# Reading a minibinder interface on a Siphonobacter protein

The target is the viral A-type inclusion protein from Siphonobacter: MKTGCLPLLFIAALTACQNPPKEDLTKFQKEVEGMHDKIMGPYMQIADLQEEIRQQIAKDTTQRAQGDSLIEALGKAEKGMDEWMGSYNGDTLLDLSPEKGKAYLEAEKAKVTAVEQQTSSSVAAAKAFLKK

The starting design is a minibinder of 94 residues: MSAYEIFKEAGKFLNPKERDELAVAIFEKEFEEKGSAKKVIDLFIELAERFKGNPKLFNGVFLGFKQYMEELKEENPEAGEELERLAKEYKKSL

Folding the sequences together gives this model.
């Protein structure tokens, strides 16, 4: 004689969160802000790299077109970082729903990723030109 | 209340533009009181180092310093050019 076990039916909550938990947005925010920290090192070198390139092309005018292009690319990276630093506001998340907060961080990540790519590529090209 | 404590506590309630403006005012006050580009760069170095790892506050200090330096170059070219020279020296020491 076998006593039947009553199946325990687990009903998933219909209000399951469709937004990332608050802890997940904090992690995402740290990721975006960590990109700032990665860019700051190369960014701080830009002005000196531009000056070194100016000095080198003054001594070897056959390199002027290449040097001018590198100076311009470095300038674009510097301006892009300055603009992102001036607009980014991590405190915006305090006033937003989780859904809008995620959208904000996605937009900011896209902006800072473009800045990182311009900064890293222009700094690397400048250093290669200067044989550093 | 130190410049560090002022910026840290007030900066919590400011948007990015307002933080930049507060930093400019802090550096302007330092120059008005000390009459020295060296004192302004020393204050910038202190604030930048203490806010390292806090991009919100660091960005305000950094961009405010750049803005103040350009304003000083217009208003007092000798002091502004000295401040720019000291900023370049600081960058080289990194």
């Amino acid at each position: 004689m076998k006593t039947g076990c009553l199946p325990l039916l687990f009903i998933a909550a219909l209000t399951a969160c469709q937004n990332p938990p608050k802890e997940d947005l904090t992690k995402f925010q740290k990721e975006v802000e960590g990109m700032h920290d990665k860019i700051m090192g190369p960014y701080m070198q830009i002005a000196d790299l531009q000056e070194e390139i100016r000095q080198q092309i003054a001594k070897d005018t056959t390199q002027r077109a290449q040097g001018d292009s590198l100076i311009e690319a470095l300038g674009k990276a510097e301006k892009g970082m300055d603009e992102w630093m001036g607009s980014y506001n991590g405190d915006t998340l305090l006033d937003l729903s989780p859904e809008k907060g995620k959208a904000y961080l996605e937009a900011e990540k896209a902006k800072v990723t473009a800045v990182e790519q311009q900064t890293s590529s222009s700094v690397a090209a400048a250093k290669a030109f200067l044989k550093k | 209340m130190s410049a560090y404590e002022i910026f840290k506590e007030a900066g919590k309630f400011l948007n990015p533009k307002e933080r930049d403006e507060l930093a400019v005012a802090i550096f302007e006050k330092e120059f008005e009181e000390k009459g020295s580009a060296k004192k302004v760069i020393d204050l910038f170095i202190e604030l930048a180092e203490r806010f390292k790892g806090n991009p919100k506050l660091f960005n305000g200090v950094f961009l405010g310093f750049k803005q103040y330096m350009e304003e000083l170059k217009e208003e007092n070219p000798e002091a502004g050019e000295e401040l720019e020279r000291l900023a370049k020296e600081y960058k080289k020491s990194l």

The target site is mostly helical. One stretch runs from Glu33 to Asp48 and includes His36, Met40, Tyr43 and Met44. Another runs from Glu78 to Asp91 and includes Trp84, Met85 and a short loop at Tyr88 and Asn89.

All structures and changes in binding here come from computation, not measurement. Each trial makes one mutation in the baseline, the best binder so far, and is compared with it.

## The middle of binder helix 4

Trial 1. Lys66 hydrogen-bonds to target Tyr43 and forms salt bridges with target Glu78 and Asp82. What does Lys66 to Ala do?

Result: Predicted binding is much weaker, and the variant cannot be placed reliably on the target. Alanine probably lacks the reach and charge that these three partners need.

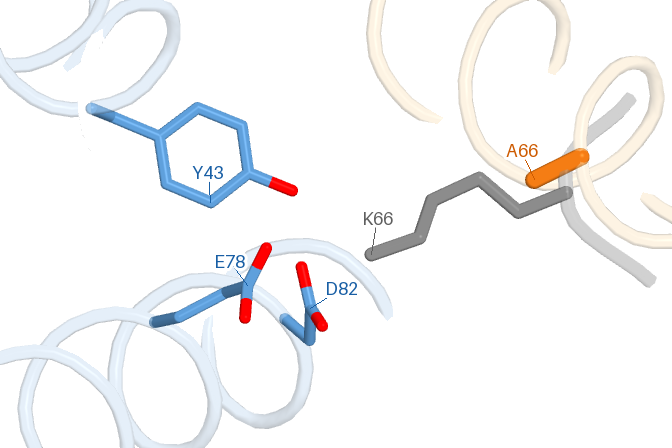
Lys66 to Ala beside target Tyr43, Glu78 and Asp82, with the old side chain gray, the new one orange and target residues blue. Each close-up shows one of several predicted models, with close polar atoms joined by dashes; the description keeps to bonds found in a majority of the models.

Trial 2. Asn59 hydrogen-bonds to target His36 and rests against target Met85. How does Asn59 to Met fare?

Result: The mutation is predicted to destabilize the complex greatly. No dependable arrangement emerges, but losing a compact polar group is a plausible cause.

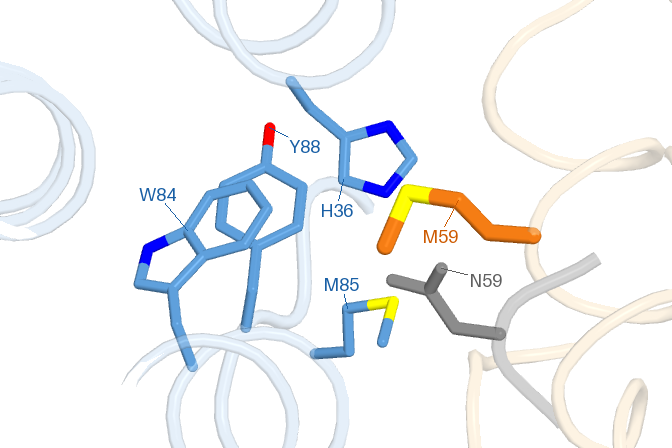
Asn59 to Met, with target His36, Trp84, Met85 and Tyr88.

Trial 3. Leu63 lies against target Asp82 and Met85. What follows from Leu63 to Ile?

Result: Predicted binding is essentially unchanged, so Leu63 stays. Isoleucine touches the same partners, and binder Pro16 gains contact with target Ser87. The position seems to accept either branching pattern.

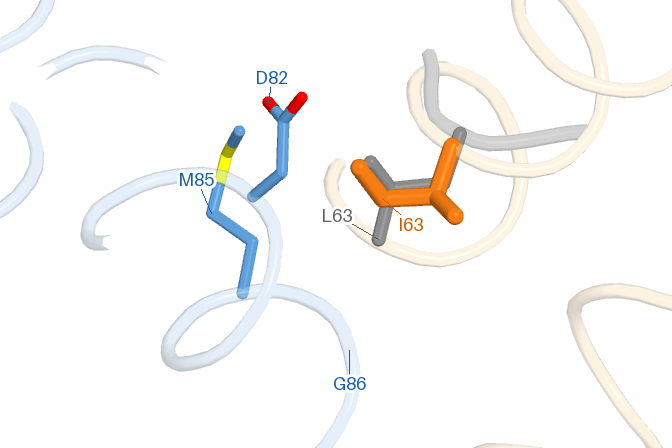
Leu63 to Ile, with target Asp82, Met85 and Gly86.

Trial 4. Phe62 sits among target Met40, Tyr43 and Met85. What is the effect of Phe62 to Ile?

Result: Predicted binding is reduced, and the variant's placement is uncertain. A broad aromatic ring probably covers this hydrophobic patch better than a smaller, branched side chain.

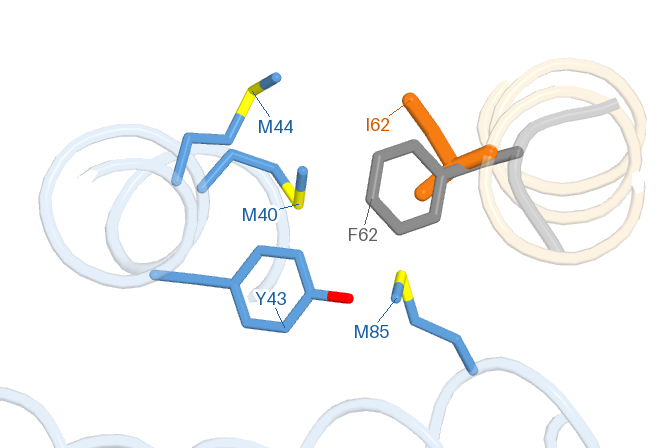
Phe62 to Ile, with target Met40, Tyr43, Met44 and Met85.

## The flanks: around target Asn89 and Met44

Trial 5. Lys56 touches target Asp91 and forms a salt bridge with it. What happens with Lys56 to Asp?

Result: Predicted binding is much stronger, and Asp56 enters the baseline. It contacts target Asn89 and hydrogen-bonds to the backbone of target Gly90 and Asp91. Aspartate suits the exposed backbone NH groups at the start of a helix, and these bonds apparently outweigh repulsion from target Glu33 and Asp91 nearby.

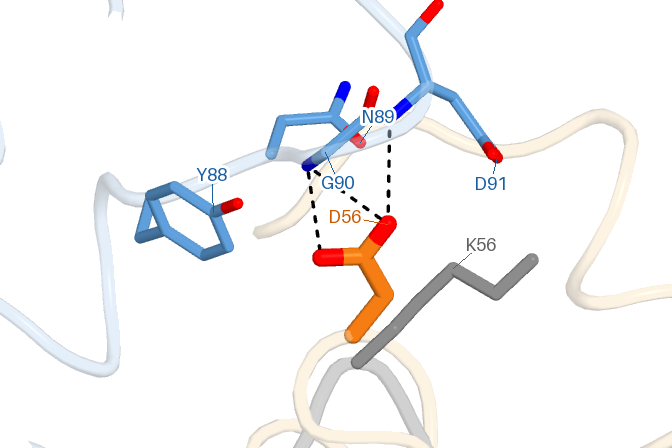
Lys56 to Asp, with target Tyr88, Asn89, Gly90 and Asp91.

Trial 6. Lys91, on binder helix 5, leans on target Met44. How does Lys91 to Trp compare?

Result: Predicted binding is weaker. Tryptophan still touches Met44, and binder Lys88 and Lys92 gain salt bridges to target Asp48, so the contacts do not explain the decline.

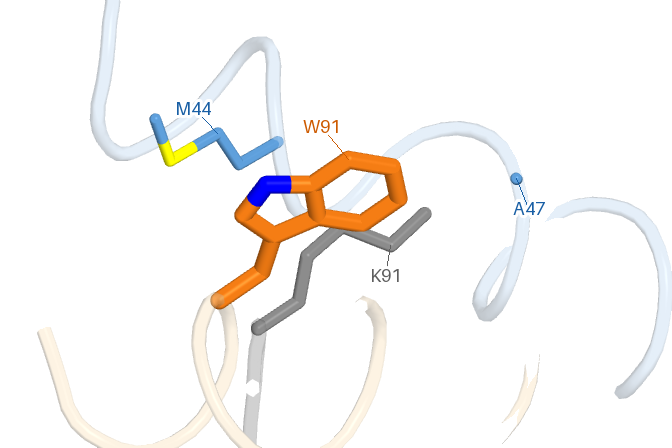
Lys91 to Trp, with target Met44 and Ala47.

Trial 7. Pro16, on binder helix 2, meets target Ser87 and Asn89 in this baseline. What does Pro16 to His do?

Result: Predicted binding is sharply reduced. Histidine instead touches target Gly86 and hydrogen-bonds to its backbone, while binder Arg19 loses a hydrogen bond to target Asn89. The larger residue may disturb how helix 2 meets the loop.

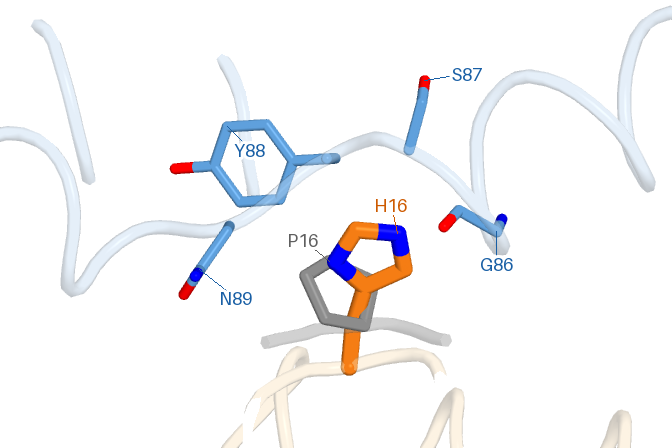
Pro16 to His, with target Gly86, Ser87, Tyr88 and Asn89.

Trial 8. Lys91 has target Met44 as its only partner. What comes of Lys91 to Arg?

Result: The mutation is predicted to stabilize the complex and is carried forward. Arginine keeps the Met44 contact, hydrogen-bonds to that residue's backbone and forms a salt bridge with target Asp48, which binder Lys88 now touches too. Its broad charged tip likely helps by serving two partners at once.

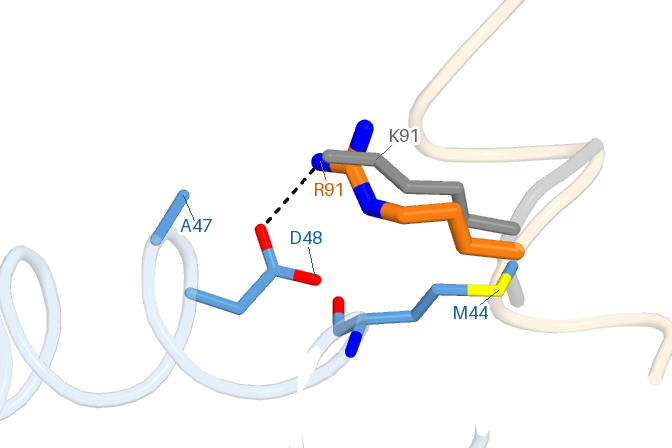
Lys91 to Arg, with target Met44, Ala47 and Asp48.

Trial 9. Pro16 still rests on target Ser87 and Asn89. How does Pro16 to Lys fare?

Result: Predicted binding is far weaker. Lysine hydrogen-bonds to the backbone of target Met85 and touches target Gly86, Ser87 and Tyr88, but leaves Asn89. As with histidine, new contacts seem unable to replace proline's compact fit.

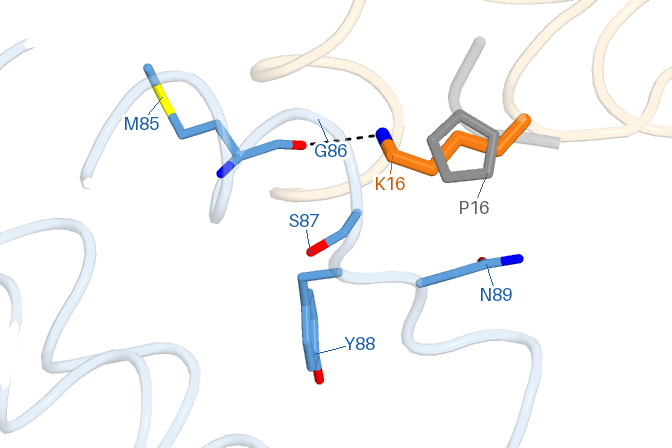
Pro16 to Lys, with target residues Met85 through Asn89.

Trial 10. In the baseline, Arg19 on helix 2 hydrogen-bonds to target Asn89 and pairs with the charge of target Asp91. What follows from Arg19 to Leu?

Result: The change is predicted to destabilize the complex severely. Leucine makes no lasting target contact, presumably because it is shorter and nonpolar.

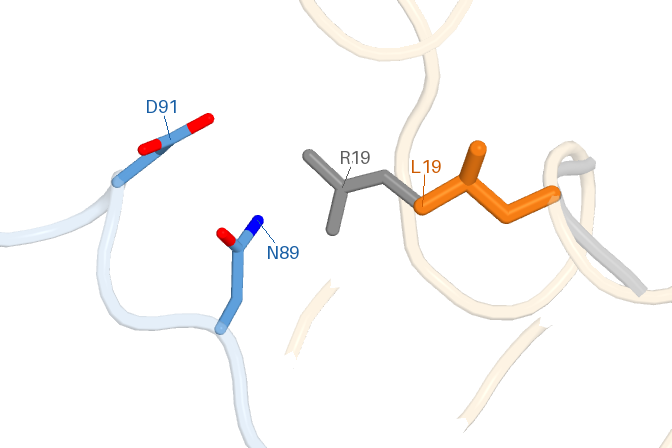
Arg19 to Leu, with target Asn89 and Asp91.

Trial 11. Asp56 touches target Asn89 and bonds to the backbone of target Gly90 and Asp91, close to two negative charges. What does Asp56 to Leu do?

Result: Predicted binding is reduced. Leucine lies along target Tyr88 through Asp91 without the backbone bonds, and binder Arg19 loses its bond to Asn89. Relief from repulsion apparently does not repay these losses.

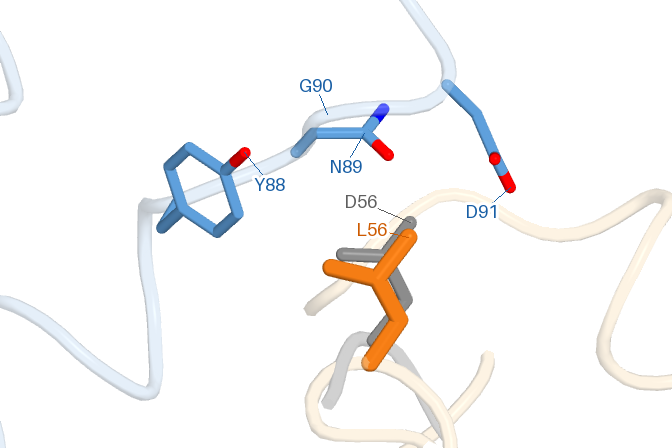
Asp56 to Leu, with target Tyr88, Asn89, Gly90 and Asp91.

Trial 12. Asp56 bonds to the target backbone while sitting near the acidic side chain of target Asp91. What happens with Asp56 to Arg?

Result: Predicted binding is much weaker. Arg56 forms a salt bridge with Asp91, but the backbone bonds vanish and binder Arg19 loses both its partners. A positive residue here, like the original lysine, may compete with Arg19.

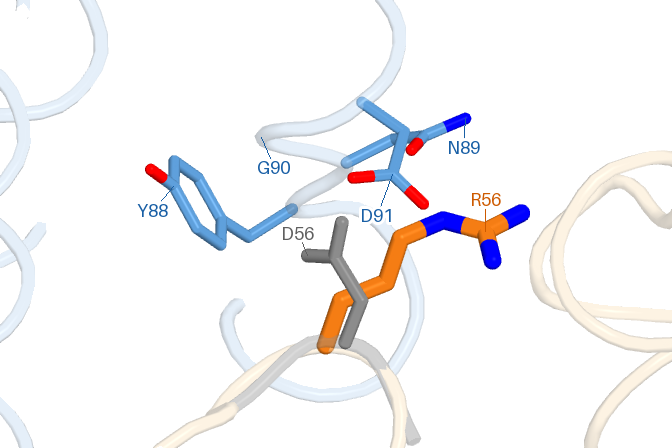
Asp56 to Arg, with target Tyr88, Asn89, Gly90 and Asp91.

## Charged contacts from target Glu78 to Asp91

Trial 13. Lys66 links target Tyr43, Glu78 and Asp82. How does Lys66 to Arg compare?

Result: The mutation is predicted to destabilize the complex. Arginine holds Tyr43 and Asp82 but misses Glu78. Binder Leu63 also loses contact with Asp82, and binder Arg91 loses its backbone bond. Geometry seems to matter here alongside charge.

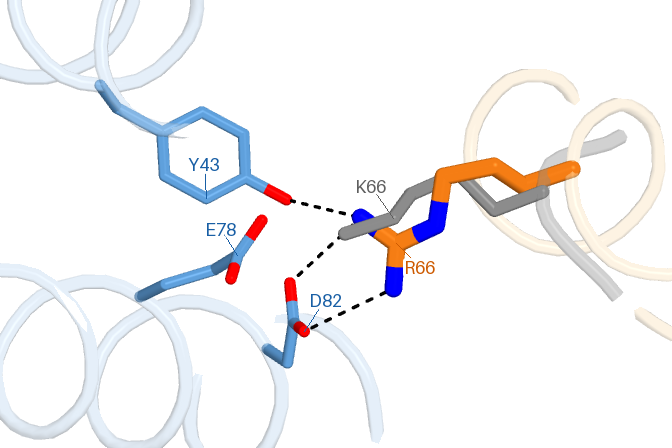
Lys66 to Arg, with target Tyr43, Glu78 and Asp82.

Trial 14. Arg19 reaches target Asn89 and Asp91. What is the effect of Arg19 to Tyr?

Result: Predicted binding is greatly reduced. Like leucine, tyrosine finds no consistent partner on the target, which suggests that a hydroxyl cannot stand in for a flexible, positive side chain.

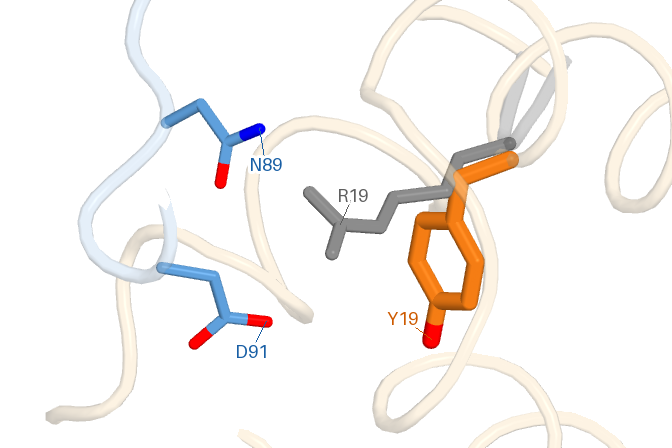
Arg19 to Tyr, with target Asn89 and Asp91.

## The aromatic patch around target His36

Trial 15. Asn59 hydrogen-bonds to target His36 and touches target Met85. What comes of Asn59 to Ile?

Result: Predicted binding is far weaker, with no trustworthy bound structure. Isoleucine's side chain cannot form hydrogen bonds, which may be the problem it shares with methionine.

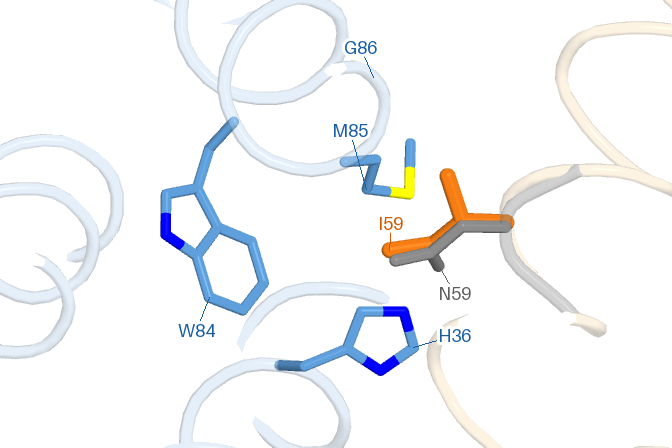
Asn59 to Ile laid onto the baseline's pose, with target His36, Trp84, Met85 and Gly86.

Trial 16. Pro55, on binder helix 4, contacts target Glu33. What does Pro55 to Leu do?

Result: Predicted binding is improved, and Leu55 joins the baseline. Leucine keeps Glu33 and extends to target His36, Trp84 and Tyr88. Covering these rings probably accounts for the gain, even though binder Asn59 loses its bond to His36.

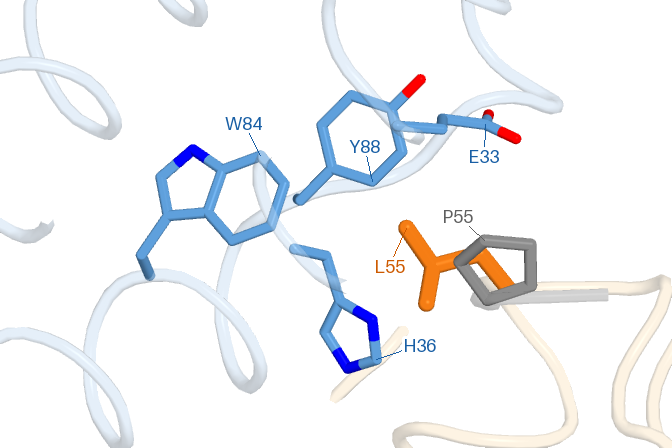
Pro55 to Leu, with target Glu33, His36, Trp84 and Tyr88.

Trial 17. Asn59 now touches target Met85 and hydrogen-bonds to its backbone. How does Asn59 to Met fare in this setting?

Result: Predicted binding is weaker. Methionine contacts target His36, Met85 and Tyr88, but the hydrogen bond is gone and binder Leu55 loses target Trp84 and Tyr88. Lost polarity and crowding may both contribute.

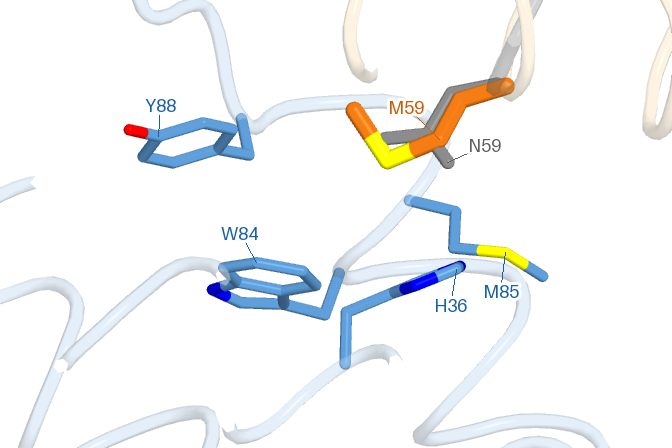
Asn59 to Met, with target His36, Trp84, Met85 and Tyr88.

## The whole interface

The best design carries Pro55 to Leu, Lys56 to Asp and Lys91 to Arg: MSAYEIFKEAGKFLNPKERDELAVAIFEKEFEEKGSAKKVIDLFIELAERFKGNLDLFNGVFLGFKQYMEELKEENPEAGEELERLAKEYRKSL

Its predicted binding is much stronger than that of the starting design, and its interface is modelled with confidence.

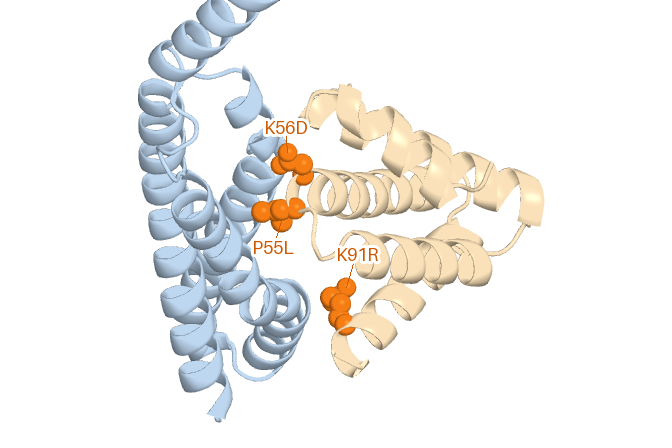
The final complex, with the target pale blue, the binder pale orange and side chains that differ from the start as orange spheres.

The predictions favor a binder whose helix 4 covers the target's methionines and aromatic rings with hydrophobic side chains: leucine at 55, phenylalanine at 62, and leucine or isoleucine at 63. Binder Phe58 also lies on target His36 and Met40, although no trial tests it.

Around that core, they favor closely matched polar groups. Binder Lys66 spans target Tyr43, Glu78 and Asp82, Asn59 supplies a compact hydrogen-bonding group, and Arg91 engages target Met44 and Asp48. At the target's loop, they favor a small proline at binder position 16, a long, positive arginine at 19, and an aspartate at 56 to bond with the backbone.

The choices to avoid, by these predictions, are larger residues at 16, uncharged ones at 19, hydrophobic ones at 59 and tryptophan at 91, along with removing the ring at 62 or replacing the lysine at 66. At 56, leucine is disfavored and a positive charge more so, even with an acidic target residue within reach.